The target is an HTH arsR-type domain-containing protein from Acinetobacter: MDQTDFFKCLSDPTRLDILKLVMLKQNVCVCEFSSFLELSQPKISRHLALLRNLSILLDQRQGQWVYYRLNPDLPAWAKSVLNIIQQESILENQSGKSCMIPISCE

The starting design is a 70-residue minibinder: QLSEAEADRLEAEGEAAMAEAVAKTGDPKEIYEMFKEGAKTDAKYQYMLDINATEPIFEHYVRSWKKLNQ

A model of the two together, with the target as the first chain:
Amino acid sequence: MDQTDFFKCLSDPTRLDILKLVMLKQNVCVCEFSSFLELSQPKISRHLALLRNLSILLDQRQGQWVYYRLNPDLPAWAKSVLNIIQQESILENQSGKSCMIPISCE
Amino acid sequence: QLSEAEADRLEAEGEAAMAEAVAKTGDPKEIYEMFKEGAKTDAKYQYMLDINATEPIFEHYVRSWKKLNQ
């Protein structure tokens, strides 16, 4: 994976929020992204396609639904960057906000 | 390499095409085939296939669309 492509992909607030949610929940579907981020379905799908095309996220079919998870085979430097972003997100969320998502694909 | 304005336009046109297709048939596989055929001549169908690159992802998109819009 080219480092420049990775950082270009991360330099978008929606894609960062998608990544933070995936690192928190591990398996997330489109309805959950759309509900949590309050964005339209085609906008979420566009950002997921960009993340899939770089193999940052992997898709997995489970029944009739598709779930996304972080690619476990990402280079160590990329995992380290994402870990830093996750740690910053956890510190911000400790201000008391619930992470419950009311809509699921099932 | 679409601009944000072009992507927004194709998203709106593709969503209108999705609504029309769901009204005509509720079957995600039939809708996928309709979009594959339309994409031969029309960018809005190709855009919707591009953001949902495989048949399972596209069919999931249709199911999610119906859940969110019905």
């Amino acid at each position: 994976m080219d480092q420049t492509d990775f950082f270009k992909c991360l330099s978008d607030p929606t894609r960062l929020d998608i990544l933070k949610l995936v690192m928190l929940k591990q398996n997330v579907c489109v309805c959950e992204f759309s509900s949590f981020l309050e964005l339209s379905q085609p906008k979420i799908s566009r950002h997921l396609a960009l993340l899939r095309n770089l193999s940052i996220l992997l898709d997995q079919r489970q029944g009739q639904w598709v779930y996304y998870r972080l690619n476990p085979d990402l280079p160590a430097w990329a995992k380290s960057v994402l870990n830093i972003i996750q740690q910053e997100s956890i510190l911000e969320n400790q201000s008391g906000k619930s992470c419950m998502i009311p809509i699921s694909c099932e | 390499q679409l601009s944000e304005a072009e992507a927004d336009r194709l998203e709106a046109e593709g969503e209108a095409a999705m609504a029309e297709a769901v009204a005509k048939t509720g079957d995600p596989k039939e809708i996928y085939e309709m979009f594959k055929e339309g994409a031969k001549t029309d960018a809005k169908y190709q855009y919707m296939l591009d953001i949902n690159a495989t048949e399972p992802i596209f069919e999931h998109y249709v199911r999610s669309w119906k859940k969110l819009n019905q």

The site includes a target helix carrying Q41, P42, K43, S45, R46 and R52, strand residues D59, W65 and V66, and nearby V30, C31, S104 and C105. Binder helices 1 and 3 meet the target helix, while binder helix 4 reaches across the site. Every structure and outcome here is computed, so each is a prediction about binding and none is a measurement. Each step mutates the parent sequence, meaning the best design so far, and mutations always refer to the binder.

Step 1, I51Y+I57K, is predicted to impair binding severely. In the parent sequence, I51 rests against target P42, S45 and R46, and I57 against target R52, D59 and V66. The variant has no reliable bound structure, and this step cannot separate the effect of a larger ring from that of a new charge.

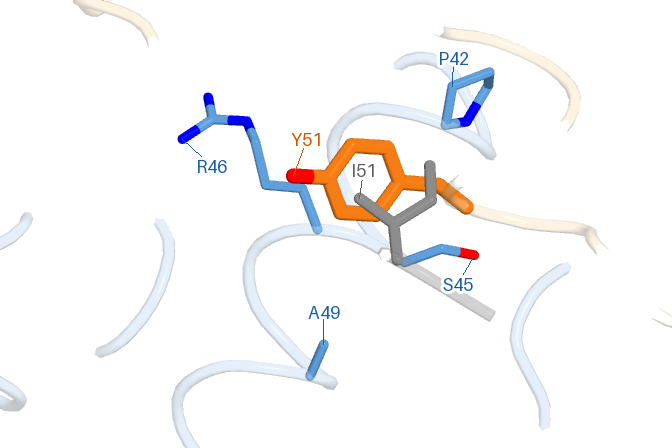
I51Y beside target P42, S45, R46 and A49, with the old side chain in gray, the new one in orange and target residues in blue. The close-ups each come from a single predicted structure, whose polar contacts are dashed; some don't hold up in repeat predictions, and the text doesn't count them.

Step 2 is M48F, and predicted affinity is higher. The methionine in helix 3 has no consistent contact with the target, whereas phenylalanine lies against target P42. Aromatic rings often stack well on proline, which plausibly explains the gain. M48F joins the parent sequence.

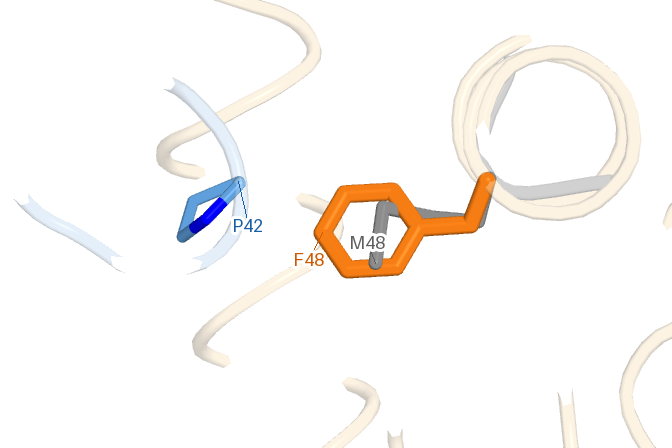
M48F with target P42.

In step 3, S64Q makes predicted affinity much lower. This helix 4 serine only grazes target V30, C31, Q41, W65 and C105, and the variant cannot be placed with confidence. With so many neighbours, there may be too little room for glutamine.

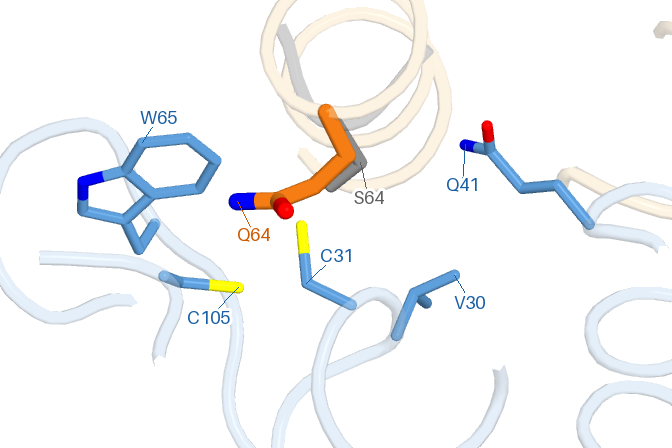
S64Q overlaid on the parent's pose, among target V30, C31, Q41, W65 and C105.

Step 4, H60L+S64Q, also gives much lower predicted affinity. In helix 4, leucine keeps the histidine's contacts with target V30, W65 and V66 but loses its hydrogen bond to the V66 backbone. The new glutamine presses on target C31 and Q41, while binder F48, I57 and R63 lose contact with target P42, R52 and Q64, respectively. This suggests that the binder is pushed out of position, though either mutation could contribute.

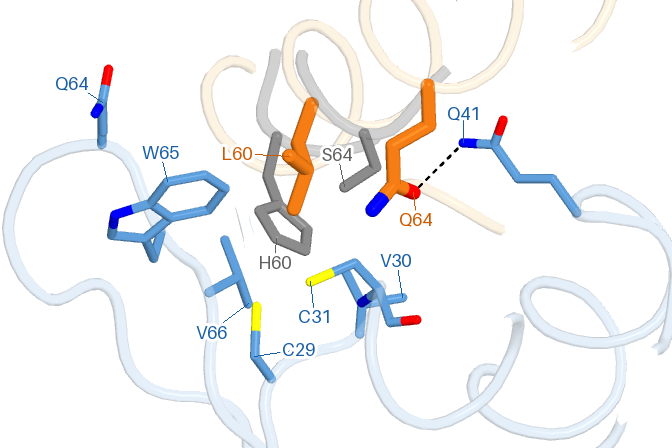
H60L+S64Q with target C29, V30, C31, Q41, Q64, W65 and V66.

Step 5, K24A+H60S, is predicted to improve binding greatly. Position 24 in helix 1 makes no stable target contact before or after. Serine at 60 gives up target V30 but still touches target W65 and V66 and keeps the backbone hydrogen bond. Binder S64 now settles against target V30 and C31, although the I51 backbone loses its hydrogen bond to target R52. A smaller residue at 60 may let helix 4 sit closer, but neither mutation is tested alone. Both are carried forward.

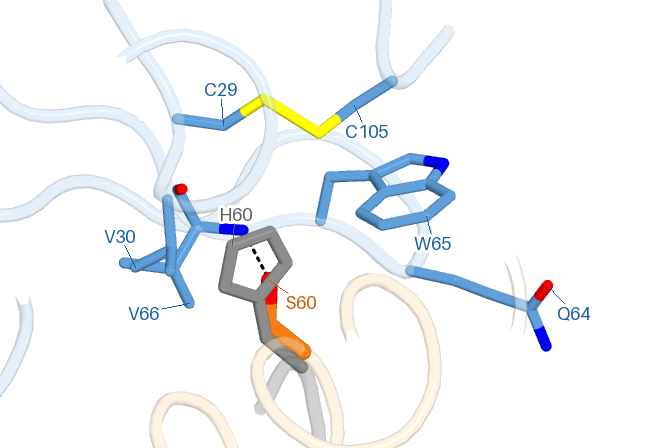
H60S with target C29, V30, Q64, W65, V66 and C105.

With A53G in step 6, predicted affinity is essentially unchanged. Either residue in this binder loop only brushes target R52. The hydrogen bond from the binder's I51 backbone to R52 returns without evident benefit, and the parent sequence keeps alanine.

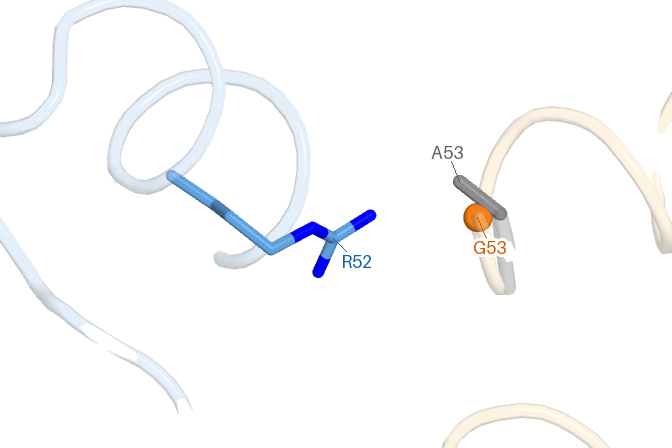
A53G next to target R52.

Step 7 is Y61L, for which predicted affinity is far lower. The helix 4 tyrosine covers target Q41, P42 and S45, and its backbone hydrogen-bonds to Q41. Leucine touches only target V30 and Q41. Binder S64 also loses target V30, and K67 its hydrogen bond to target C105. The long, flat ring probably helps seat the whole helix.

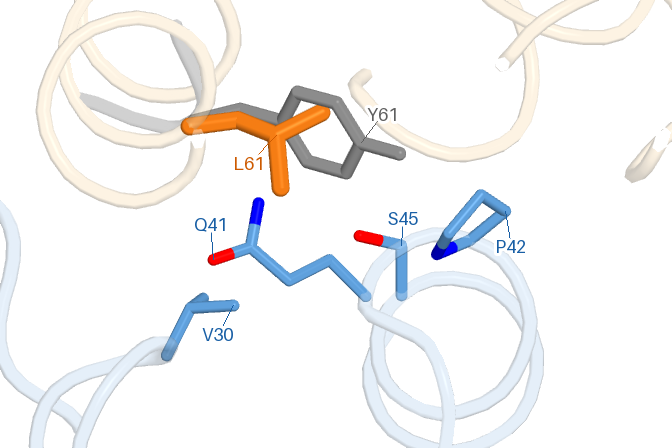
Y61L with target V30, Q41, P42 and S45.

E11W, in step 8, is predicted to impair binding sharply. In the current parent sequence, this helix 1 glutamate lies against target P42 and K43 and forms salt bridges with K43 and R46. No dependable complex emerges with tryptophan, whose neutral bulk seems poorly suited to this basic patch.

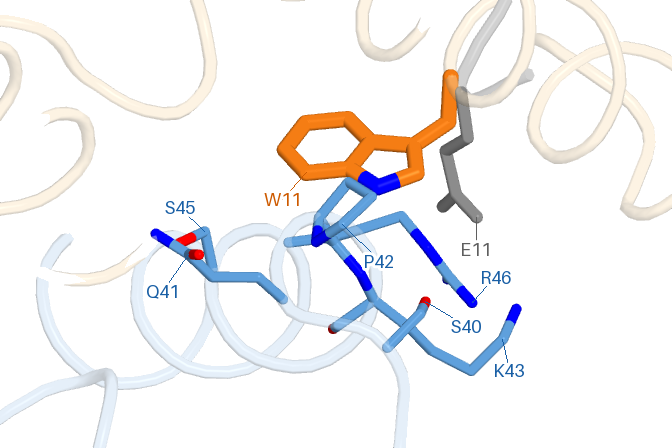
E11W overlaid on the parent's pose, with target S40, Q41, P42, K43, S45 and R46.

Step 9 makes I57K alone, and predicted affinity is much lower. The helix 4 isoleucine fits against target R52, D59 and V66, whereas the lysine variant has no trustworthy placement. A positive charge beside target R52 is probably a poor trade for nonpolar packing. This mutation could account for step 1, leaving the effect of I51Y unknown.

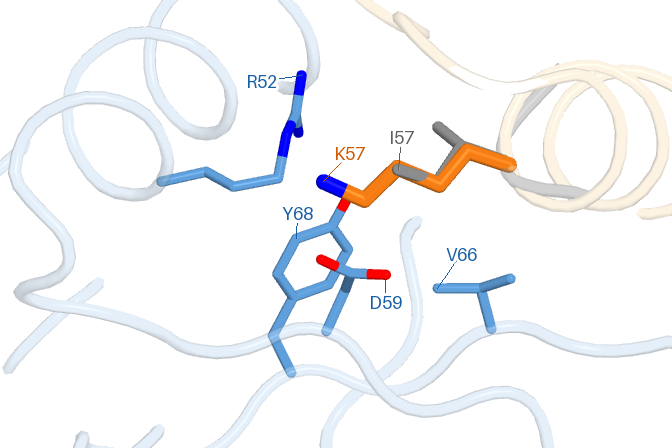
I57K overlaid on the parent's pose, with target R52, D59, V66 and Y68.

In step 10, E15D is predicted to impair binding heavily. Glutamate in helix 1 reaches target P42, but aspartate, one methylene shorter, makes no lasting contact. Binder E11 also loses its salt bridge to target K43, and I57 its contact with target D59. Since the charge is unchanged, reach may be what matters, along with aspartate's weaker tendency to form helices.

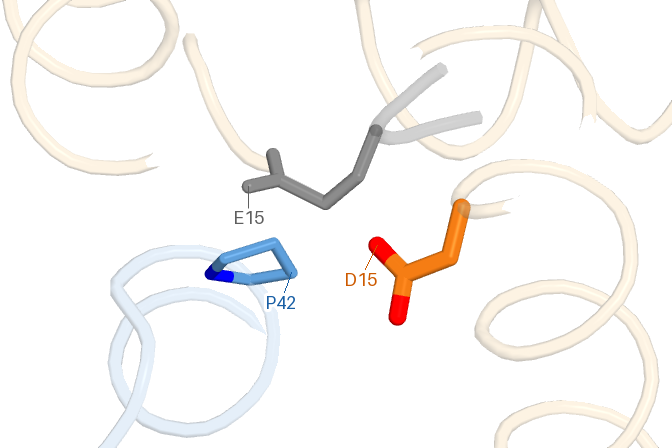
E15D with target P42.

Step 11, K67W, gives lower predicted affinity. The helix 4 lysine hydrogen-bonds to the backbone of target S104 and C105. Tryptophan replaces these bonds with packing against target C31 and I103, and binder E11 loses its salt bridge to target K43. The exposed backbone of this target loop appears to prefer a flexible hydrogen-bond donor.

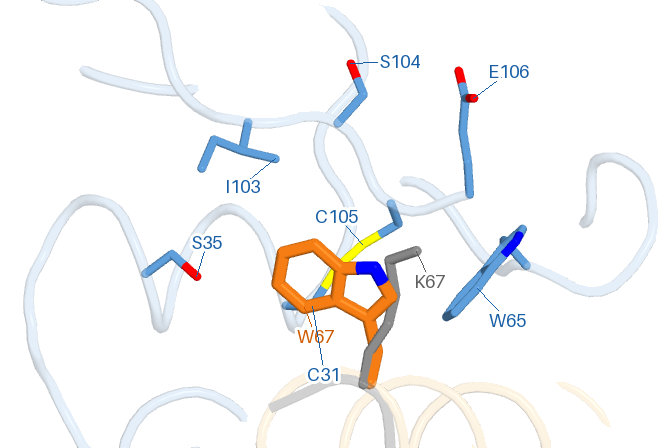
K67W with target C31, S35, W65, I103, S104, C105 and E106.

For I57Q in step 12, predicted affinity is far lower. The variant cannot be positioned reliably, so what replaces isoleucine's contacts with target R52, D59 and V66 is unknown. Glutamine is neutral, which suggests that the problem at 57 goes beyond charge to the loss of a branched hydrophobic side chain.

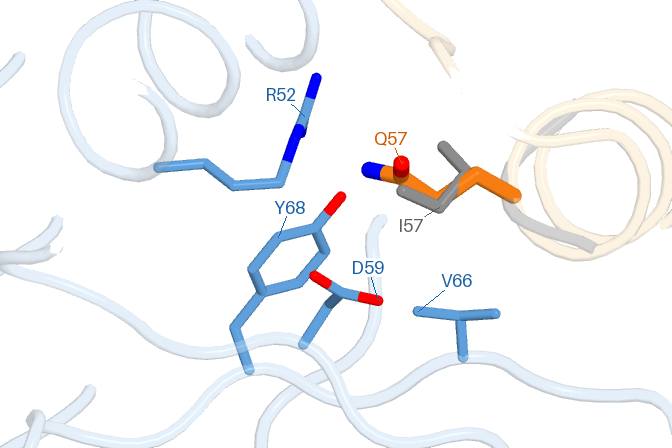
I57Q overlaid on the parent's pose, with target R52, D59, V66 and Y68.

Step 13, E11D, leaves predicted affinity about level. Aspartate retains the contact with target P42 and the salt bridge to target R46, although both it and binder D8 lose their salt bridges to target K43. Those K43 pairings therefore look dispensable here. The parent sequence keeps E11.

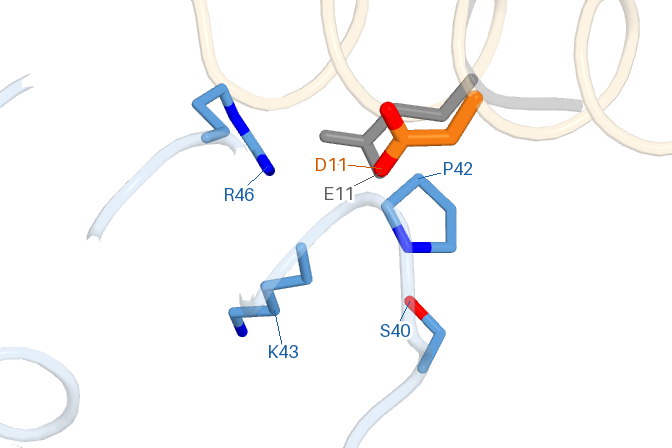
E11D with target S40, P42, K43 and R46.

Step 14 introduces E15F, and predicted affinity is much lower. Phenylalanine touches target P42 as glutamate does, but binder Y61 loses its own contact with that proline. The new ring may crowd the tyrosine, though the contacts only partly explain so large a drop.

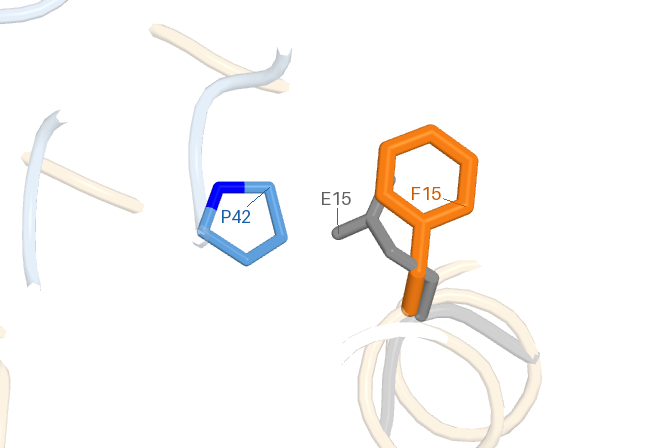
E15F beside target P42.

In step 15, Y61Q+W65S is predicted to impair binding strongly. Glutamine touches target V30 and hydrogen-bonds to target S45 but lacks tyrosine's packing against Q41 and P42. Serine, a turn further along helix 4, only skims target Q41, and both positions lose their backbone hydrogen bonds to it. Binder N52 gains a hydrogen bond to target S45, while S64 loses target V30. The new polar contacts apparently fail to compensate, and each mutation's share is unresolved.

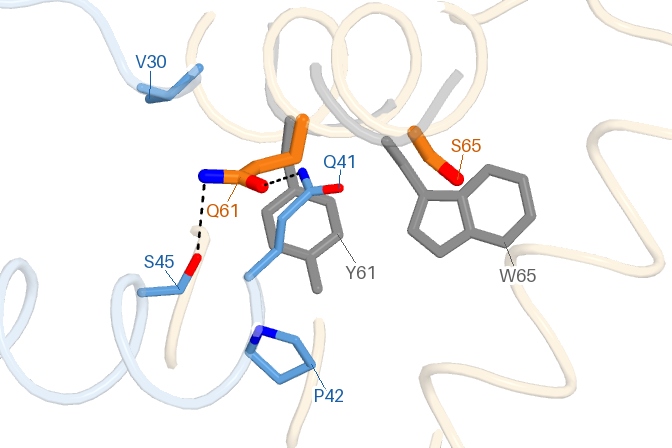
Y61Q+W65S with target V30, Q41, P42 and S45.

Step 16 combines F48L+I57K, with far lower predicted affinity. Leucine scarcely reaches target P42, where phenylalanine makes full contact. Lysine lies along target D59 and V66 and forms a salt bridge with D59, but sits close to the like charge of target R52. Binder E11 also loses its salt bridge to target K43. Because I57K is so damaging alone, the cost of F48L cannot be judged.

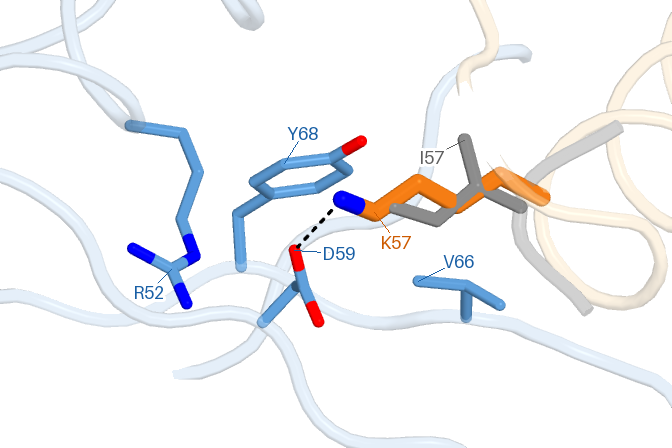
I57K with target R52, D59, V66 and Y68.

W65D, in step 17, is predicted to impair binding severely. Binder W65 hydrogen-bonds to target Q41 through its backbone, and the variant yields no convincing complex. A backbone contact does not explain this dependence on the side chain. Tryptophan may support the binder's own fold, or aspartate may destabilize helix 4.

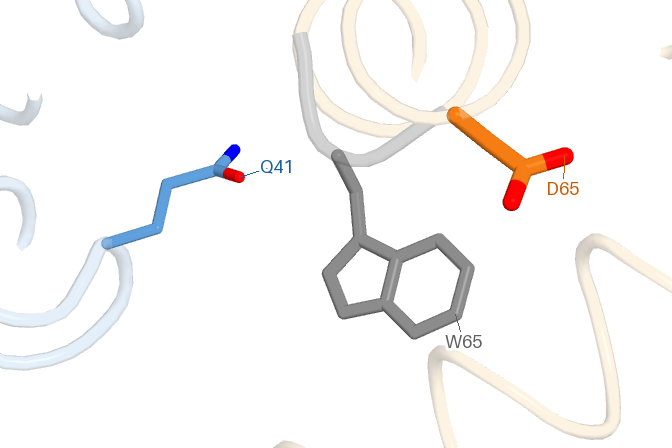
W65D overlaid on the parent's pose, with target Q41.

The best design is the parent sequence from step 5, K24A+M48F+H60S, whose predicted affinity is much higher than that of the start: QLSEAEADRLEAEGEAAMAEAVAATGDPKEIYEMFKEGAKTDAKYQYFLDINATEPIFESYVRSWKKLNQ

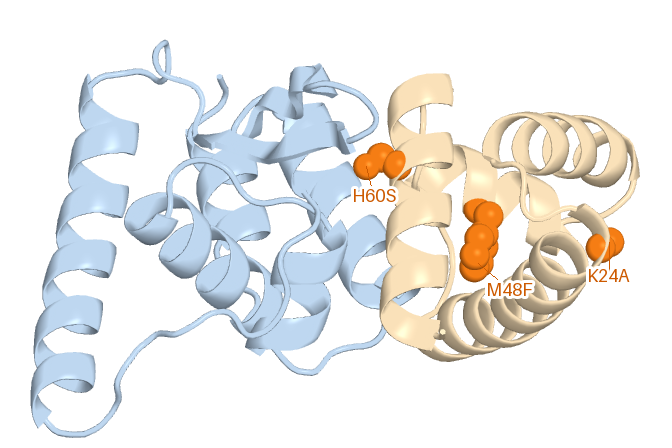
The final complex, with the target in pale blue, the binder in pale orange and the side chains at K24A, M48F and H60S as orange spheres.

The predictions favor a binder that surrounds target P42 and lays helix 4 closely across the site. Around the proline, they favor aromatic rings at binder 48 and 61, with I51 alongside and glutamate at 15 in preference to aspartate or phenylalanine. Binder 11 suits an acid of either length that pairs with target R46, and 57 suits a hydrophobic residue such as isoleucine against target R52, D59 and V66.

Along helix 4, the favored design has serines at 60 and 64, the first bonding to the backbone of target V66 and the second fitting against target V30 and C31. It keeps tryptophan at binder 65, while R63 and K67 donate hydrogen bonds to the backbone of target loops. The predictions argue against lysine or glutamine at 57, added bulk at 11, 64 or 67, leucine at 61 and aspartate at 65.